The target is dTDP-glucose 4,6-dehydratase from Gammaproteobacteria, an enzyme of nucleotide-sugar metabolism, and the chain used here may be just one domain of it. The site combines a largely hydrophobic helical surface with a β-strand whose backbone is available for pairing.

Target sequence: MKFLITGGAGFIGSAVIRHIIAHTSDTVINVDKLSYAGNLESLTLVESSSRYHFEQVDICDRQELDRLFAFYQPDVVMHLAAESHVDRSIDGPADFIQTNIIGTYALLEASRAYWNELNLERKGRFRFHHISTDESMAT

The starting design, an 89-residue minibinder: DEAEKELFEIFKKVMSEEEAKKFLEEILKNVFAEPFQGQKIVEELAKKPGLKKFMGSITANIAKLEIKARGIPMYVDFVGGKDALKVLQ

Predicted complex (target, then binder):
């Protein structure tokens, strides 16, 4: 399967990517704009894999999302963009919240548009996973 | 509904139970409004004191309610970060 993963440079996202590459034959497209202290260093071991791709894209950019969906044709979207790092936002908490809100809805709408163009078999297999990493639920 | 219960529990952490109930009722009215209004609702919630650290969960649950309310056939689920690897199983 081909996974499009947002927030893959974050703590939880990088762990998911390392797991997929190490323990499955699946493909990963890591989508992250690196607006916070990303953890690309934790991904150095998977960067040589032909099953791993990185795209530095802001998920608030609908045109870029449409390009990624058309090019990679993912089977699964996993959305983890920046929710686990609200206190570490580069531009402050209010800007981080605004970006996450806009990004989540932009990704959902782009995913729906892509999904609508799929054949029935691929529509039935497609999954969108929202991974909630709220700090309040963890503490 | 699970999403409604989760939102109610979050709101109760920052306001009284009566306030939380009234607040949730108003949100549910807007979820059925056209066009798709979840982003606007979540943006307004981000302005409320005390909700900032819950905004990830709030966004997820509002989106979940809208997907259900609109009958969107695309599969979407919402899981906690500790269950992120279980999604791959």
């Amino acid at each position: 399967m081909k996974f499009l993963i947002t927030g893959g440079a974050g703590f939880i996202g990088s762990a998911v990517i390392r797991h997929i590459i190490a323990h499955t034959s699946d493909t990963v497209i890591n989508v992250d704009k690196l607006s916070y202290a990303g953890n690309l260093e934790s991904l150095t071991l998977v960067e040589s894999s032909s099953r791993y791709h990185f795209e530095q894209v802001d998920i608030c950019d609908r045109q870029e999302l449409d390009r990624l969906f058309a090019f990679y044709q993912p089977d699964v979207v996993m959305h983890l963009a920046a929710e686990s790092h609200v206190d570490r936002s580069i531009d402050g908490p209010a800007d981080f919240i605004q970006t996450n809100i806009i990004g989540t809805y932009a990704l959902l709408e782009a995913s729906r548009a892509y999904w609508n163009e799929l054949n029935l078999e691929r529509k039935g297999r497609f999954r969108f996973h929202h991974i909630s990493t709220d700090e309040s639920m963890a503490t | 509904d699970e999403a409604e219960k989760e939102l109610f529990e979050i709101f109760k952490k920052v306001m009284s139970e009566e306030e939380a109930k009234k607040f949730l009722e108003e949100i549910l009215k807007n979820v059925f409004a056209e066009p798709f209004q979840g982003q606007k609702i979540v943006e307004e919630l981000a302005k409320k004191p005390g909700l900032k650290k819950f905004m990830g969960s709030i966004t997820a649950n509002i989106a979940k309610l809208e997907i259900k309310a609109r009958g969107i056939p695309m599969y979407v689920d919402f899981v906690g970060g500790k269950d992120a690897l279980k999604v791959l199983q």

The binder lays its third and fourth helices against the target's Ile97, Ile101, Thr104 and Tyr105. Its short strand pairs with target residues Phe128 to Ser132, and its fifth helix covers the target's Val16, His19 and Ile20. All structures and binding changes described here are computed predictions, not experimental observations.

The first mutant, p.Gln39Phe with p.Ala63Tyr, is predicted to bind about as well as the start. In the binder's third helix, Phe39 keeps the glutamine's contact with target Tyr105 and adds Ile101. In the fourth, Ala63 only grazes the target, whereas tyrosine packs against Thr104 and Tyr105 and hydrogen-bonds to the Ile101 backbone. The added contact brings no net benefit, so the start remains the baseline.

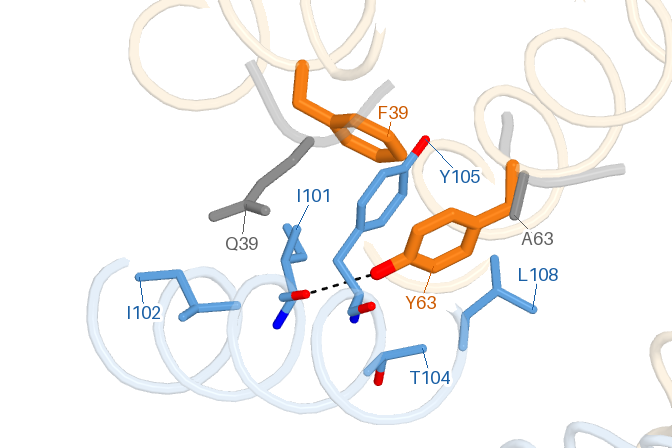
Mutations p.Ala63Tyr and p.Gln39Phe near target Ile101, Thr104 and Tyr105, with old side chains gray, new ones orange and target residues blue. Throughout, dashed lines are the polar contacts of just the one model drawn; only those that persist from model to model count as bonds in the text.

Combining p.Phe36Gln with p.Ala63Arg is predicted to weaken binding greatly. The baseline rests its loop residue Phe36 on target Tyr105, but the mutant cannot be placed reliably, so its contacts are unknown. A long cation may fit poorly beside target Tyr105 and Leu108, though either mutation could be responsible. Neither is kept.

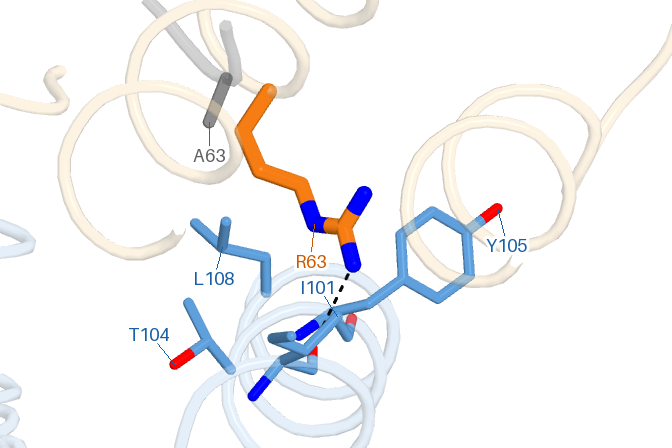
Mutation p.Ala63Arg with target Ile101, Thr104, Tyr105 and Leu108.

The pair p.Glu66Asp and p.Leu85Pro underperforms in silico and is dropped. Binder Glu66 hydrogen-bonds to target Tyr105, which the shorter aspartate hardly reaches. In the binder's fifth helix, proline gives up the leucine's packing against target Val16 and His19 and, lacking an amide hydrogen, may also disturb the helix.

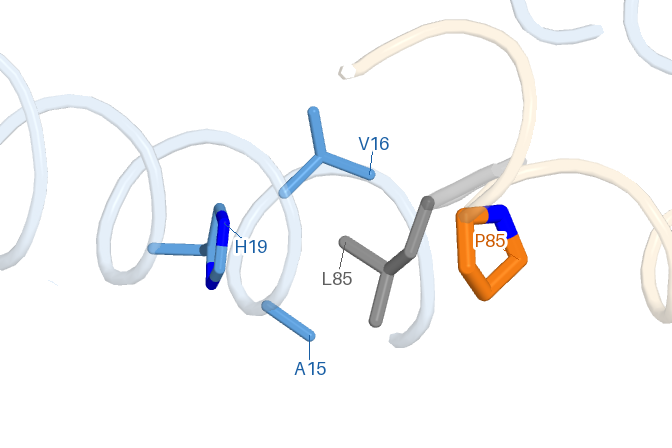
Mutation p.Leu85Pro with target Ala15, Val16 and His19.

Together, p.Tyr75Pro and p.Gly80Lys are predicted to improve binding. Just before the binder's strand, Pro75 trades the tyrosine's contact with target Arg127 for Trp115, keeping the backbone hydrogen bond to Phe128. Binder Lys80, like the glycine, only skims the target, though it extends toward Glu135 and Met137. Proline may stiffen the approach to the strand, but the two effects cannot be separated. Both mutations enter the baseline.

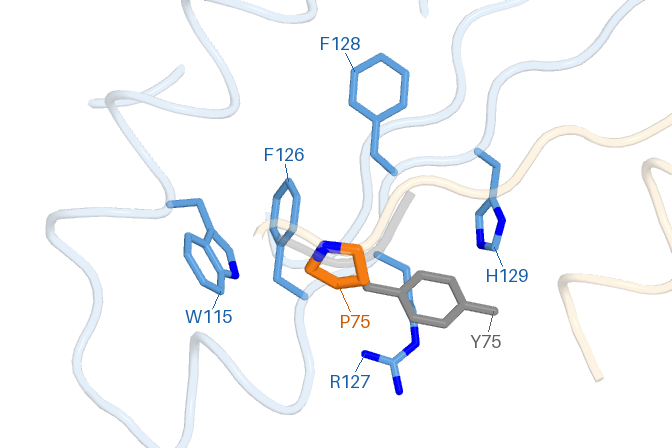
Mutation p.Tyr75Pro with target Trp115, Arg127 and Phe128.

On its own, p.Phe36Val leaves predicted binding essentially unchanged and is not kept. Valine loses the ring's contacts with target Tyr105 and Glu109, and the binder shifts, moving its Val42 from target Ile101 to Ile97 and Gln98. That repacking may compensate for the missing ring.

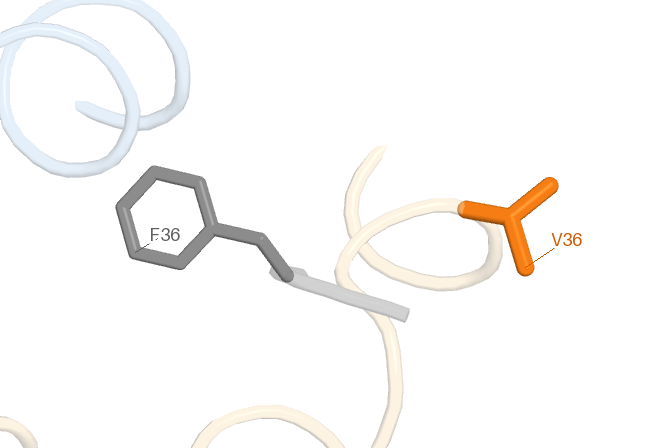
Mutation p.Phe36Val, with the old binder laid onto the new pose and no target residue near enough to draw.

With p.Ala63Glu comes a large predicted gain. Where alanine scarcely meets target Tyr105 and Leu108, glutamate lies against Thr104 and His130 and hydrogen-bonds to the histidine. The pose also shifts, bringing binder Ile41 onto target Ile101 and binder Val42 onto Ile97 and Gln98, while binder Pro75 loses its backbone bond. The benefit could come from giving the histidine a polar partner, from the reseated helices, or both. This mutant becomes the baseline.

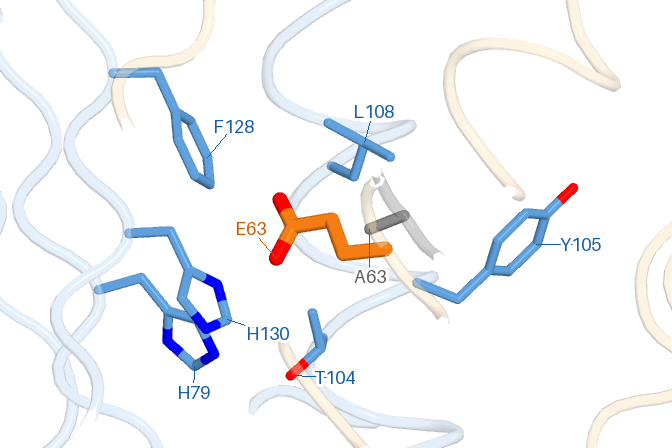
Mutation p.Ala63Glu with target Thr104, Tyr105, Leu108 and His130.

The loop mutation p.Lys52Ile makes no appreciable difference in silico. Isoleucine keeps the lysine's contact with target Phe96 and adds Ile97. It is a reasonable match for this hydrophobic patch, but the baseline stays as it is.

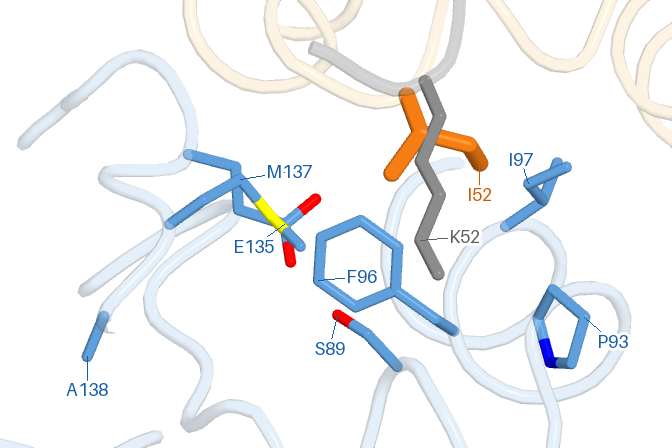
Mutation p.Lys52Ile with target Pro93, Phe96 and Ile97.

The mutant carrying p.Met55Phe and p.Gly81Ala is predicted to bind worse and is set aside. Binder Met55 fits among target Phe96, Ile97, Asn100 and Ile101, whereas phenylalanine reaches only Pro93 and Ile97, and binder Val42 and Leu45 come off Ile101. Binder Ala81 preserves the backbone bond to target Ser132 and adds packing against Ile12 and Thr133. The rigid ring therefore looks the likelier cause, though it is not tested alone.

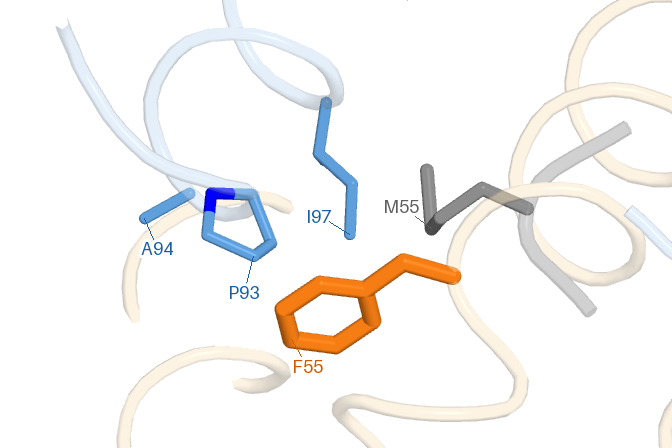
Mutation p.Met55Phe with target Pro93, Ala94 and Ile97, the old binder laid onto the new pose.

A large predicted loss follows from p.Glu63Lys with p.Leu88Val, and neither is retained. Binder Lys63 still lies against target Thr104 and His130, but hydrogen-bonds to Asn100 in place of the histidine. Binder Val88 keeps target Phe3, Ile20 and Met78 while losing His19. Both the charge reversal and the shorter hydrophobic side chain may contribute.

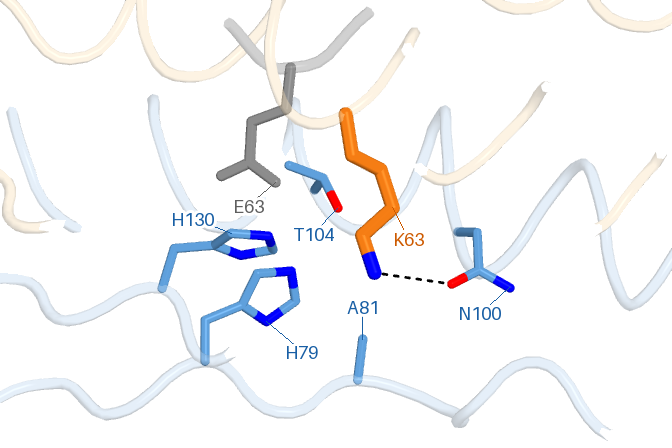
Mutation p.Glu63Lys with target Asn100, Thr104 and His130, the old binder laid onto the new pose.

Pairing p.Phe54Trp with p.Leu88Ala is predicted to impair binding severely, so the baseline holds. Binder Phe54 has no stable target contact, and tryptophan merely brushes Glu135. Trimming binder Leu88 to alanine retains target Ile20 and Met78 but gives up Phe3 and His19, which suggests that an underfilled hydrophobic patch accounts for some of the loss.

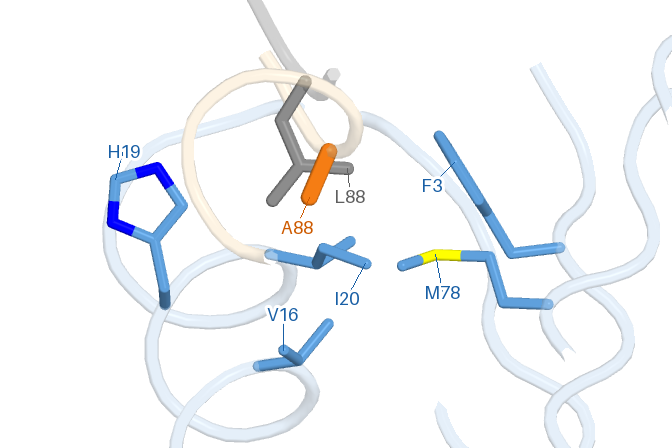
Mutation p.Leu88Ala with target Phe3, His19, Ile20 and Met78.

The combination of p.Met55Leu and p.Pro75Lys underperforms badly in silico and is discarded. Binder Leu55 holds target Phe96 and Ile97 but lacks the methionine's reach to Asn100 and Ile101. Binder Lys75 regains the backbone bond to target Phe128, yet leaves Trp115 and puts its positive charge beside Arg127. Poorer packing and charge repulsion are both plausible causes.

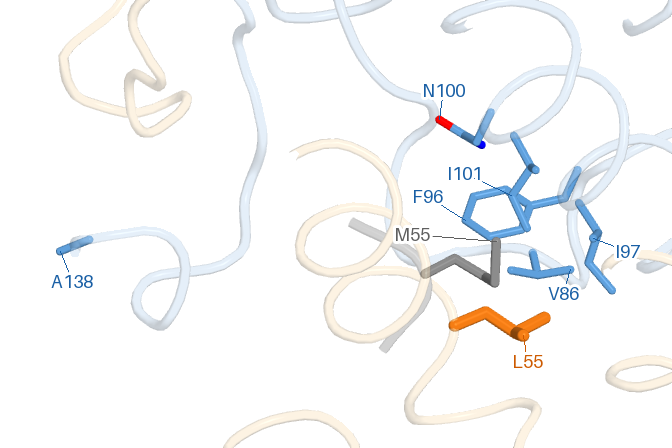
Mutation p.Met55Leu with target Phe96, Ile97, Asn100 and Ile101.

Predicted binding stays about level with p.Glu66Ile. In the current pose, binder Glu66 simply packs against target Tyr105, and isoleucine extends that contact to Leu108. Nearby, binder Ile62 and Arg70 gain contacts while Thr59, Met74 and Pro75 lose some, perhaps an even trade. The baseline is unchanged.

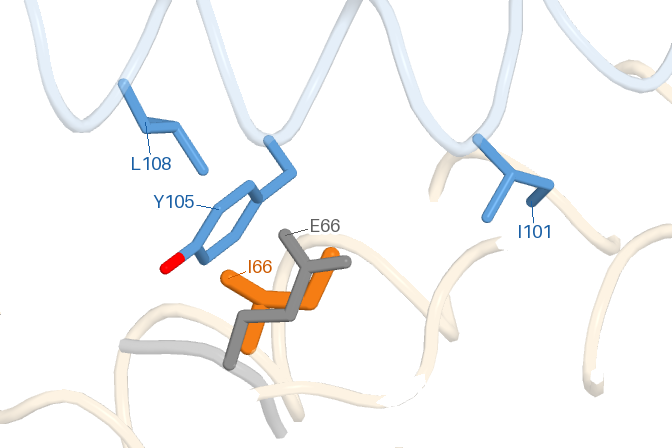
Mutation p.Glu66Ile with target Ile101, Tyr105 and Leu108.

The adjacent mutations p.Lys53Ala and p.Phe54Glu are predicted to weaken binding sharply and are not kept. Their own contacts do not explain this: binder Lys53 only grazes target Glu135 and Ser136, and neither Phe54 nor the replacements engage the target steadily. Binder Val42 and Leu45 do lose target Ile101, so the loop may matter indirectly, by positioning the helices.

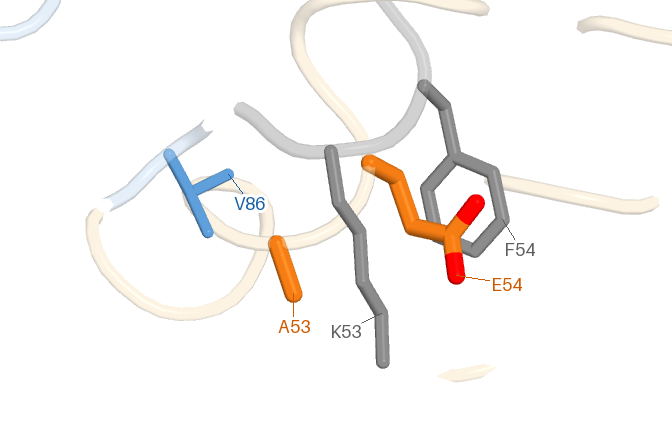
Mutations p.Lys53Ala and p.Phe54Glu with target Val86, the old binder laid onto the new pose.

Introduced together, p.Lys52Ile and p.Glu66Ile are predicted to strengthen binding. Binder Ile52 spans target Pro93, Phe96 and Ile97, where lysine meets only Phe96, and binder Ile66 again adds Leu108 to Tyr105. Since each is roughly neutral alone, small hydrophobic gains at opposite ends of the helical surface may be adding up. Both join the baseline.

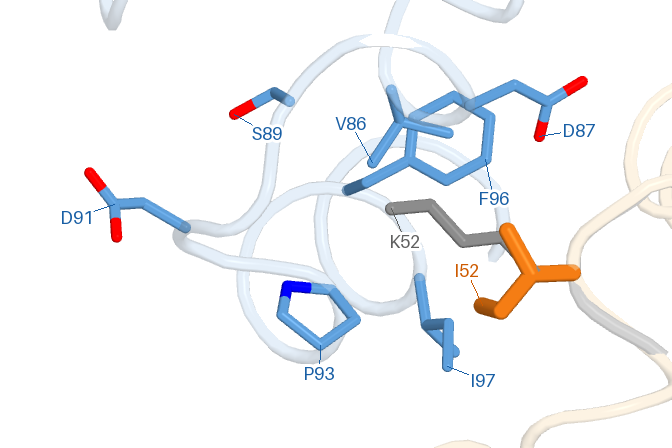
Mutation p.Lys52Ile with target Val86, Pro93, Phe96 and Ile97.

The single mutation p.Ile72Glu gives a predicted loss and is dropped. In the loop after the binder's fourth helix, Ile72 rests against target Leu108 and Arg112. Glutamate might seem a natural partner for the arginine, but it hardly reaches it and leaves the leucine, so nonpolar packing appears to matter more here.

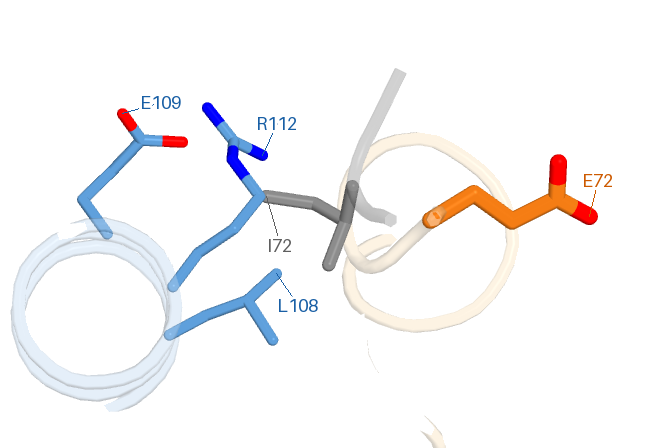
Mutation p.Ile72Glu with target Leu108, Glu109 and Arg112.

The mutant with p.Glu63Ser and p.Ile66Leu performs on a par with the baseline in silico and does not replace it. Serine loses the glutamate's hydrogen bond to target His130 and most of its packing, while leucine keeps target Tyr105 but not Leu108. New contacts from binder Ser57 to target Asp134 and binder Thr59 to target Thr104 may compensate. The His130 hydrogen bond thus seems dispensable in this background.

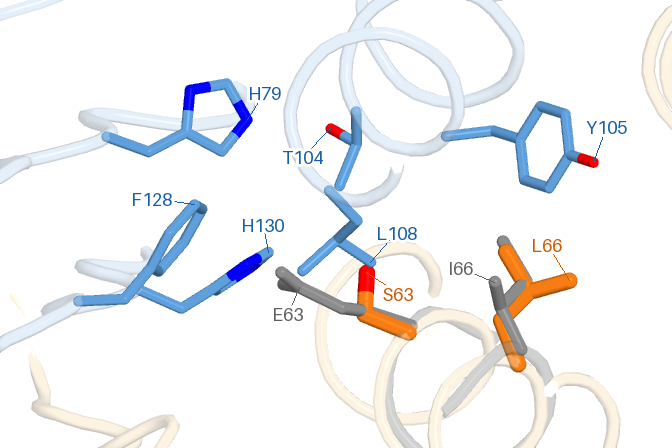
Mutations p.Glu63Ser and p.Ile66Leu with target Thr104, Tyr105, Leu108 and His130.

The best design overall carries p.Lys52Ile, p.Ala63Glu, p.Glu66Ile, p.Tyr75Pro and p.Gly80Lys. It is predicted to bind far better than the start, with a confidently modelled interface.

Its sequence: DEAEKELFEIFKKVMSEEEAKKFLEEILKNVFAEPFQGQKIVEELAKKPGLIKFMGSITANIEKLIIKARGIPMPVDFVKGKDALKVLQ

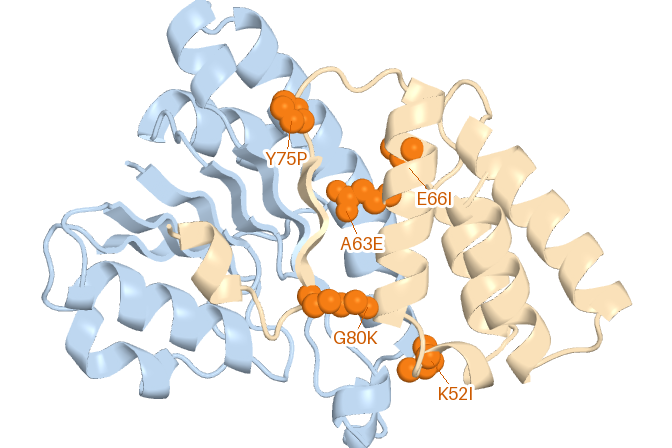
The final complex, with the target pale blue, the binder pale orange and side chains that differ from the start as orange spheres.

Against this target, the predictions favor a binder that covers the helical surface from Pro93 to Trp115 with mostly nonpolar side chains. On the binder, that means Val42 and Leu45 over target Ile97 and Ile101, a flexible methionine at 55, isoleucines at 52 and 66 together, and Ile72 and Met74 around target Leu108 and Arg112. Glutamate at binder position 63, facing target Thr104 and His130, gives the clearest single predicted gain, although serine is tolerated alongside Leu66.

The favored design also pairs the backbone of its residues 77 to 81 with the target strand, carries Pro75 with Lys80, and sets full-length leucines at 85 and 88 around target His19. The predictions disfavor glutamate at binder position 72. With less certainty, because the mutations come in pairs, they also argue against a positive charge at 63 or 75, phenylalanine or leucine at 55, proline at 85, smaller side chains at 88, and replacing the binder's Lys53 and Phe54 with alanine and glutamate.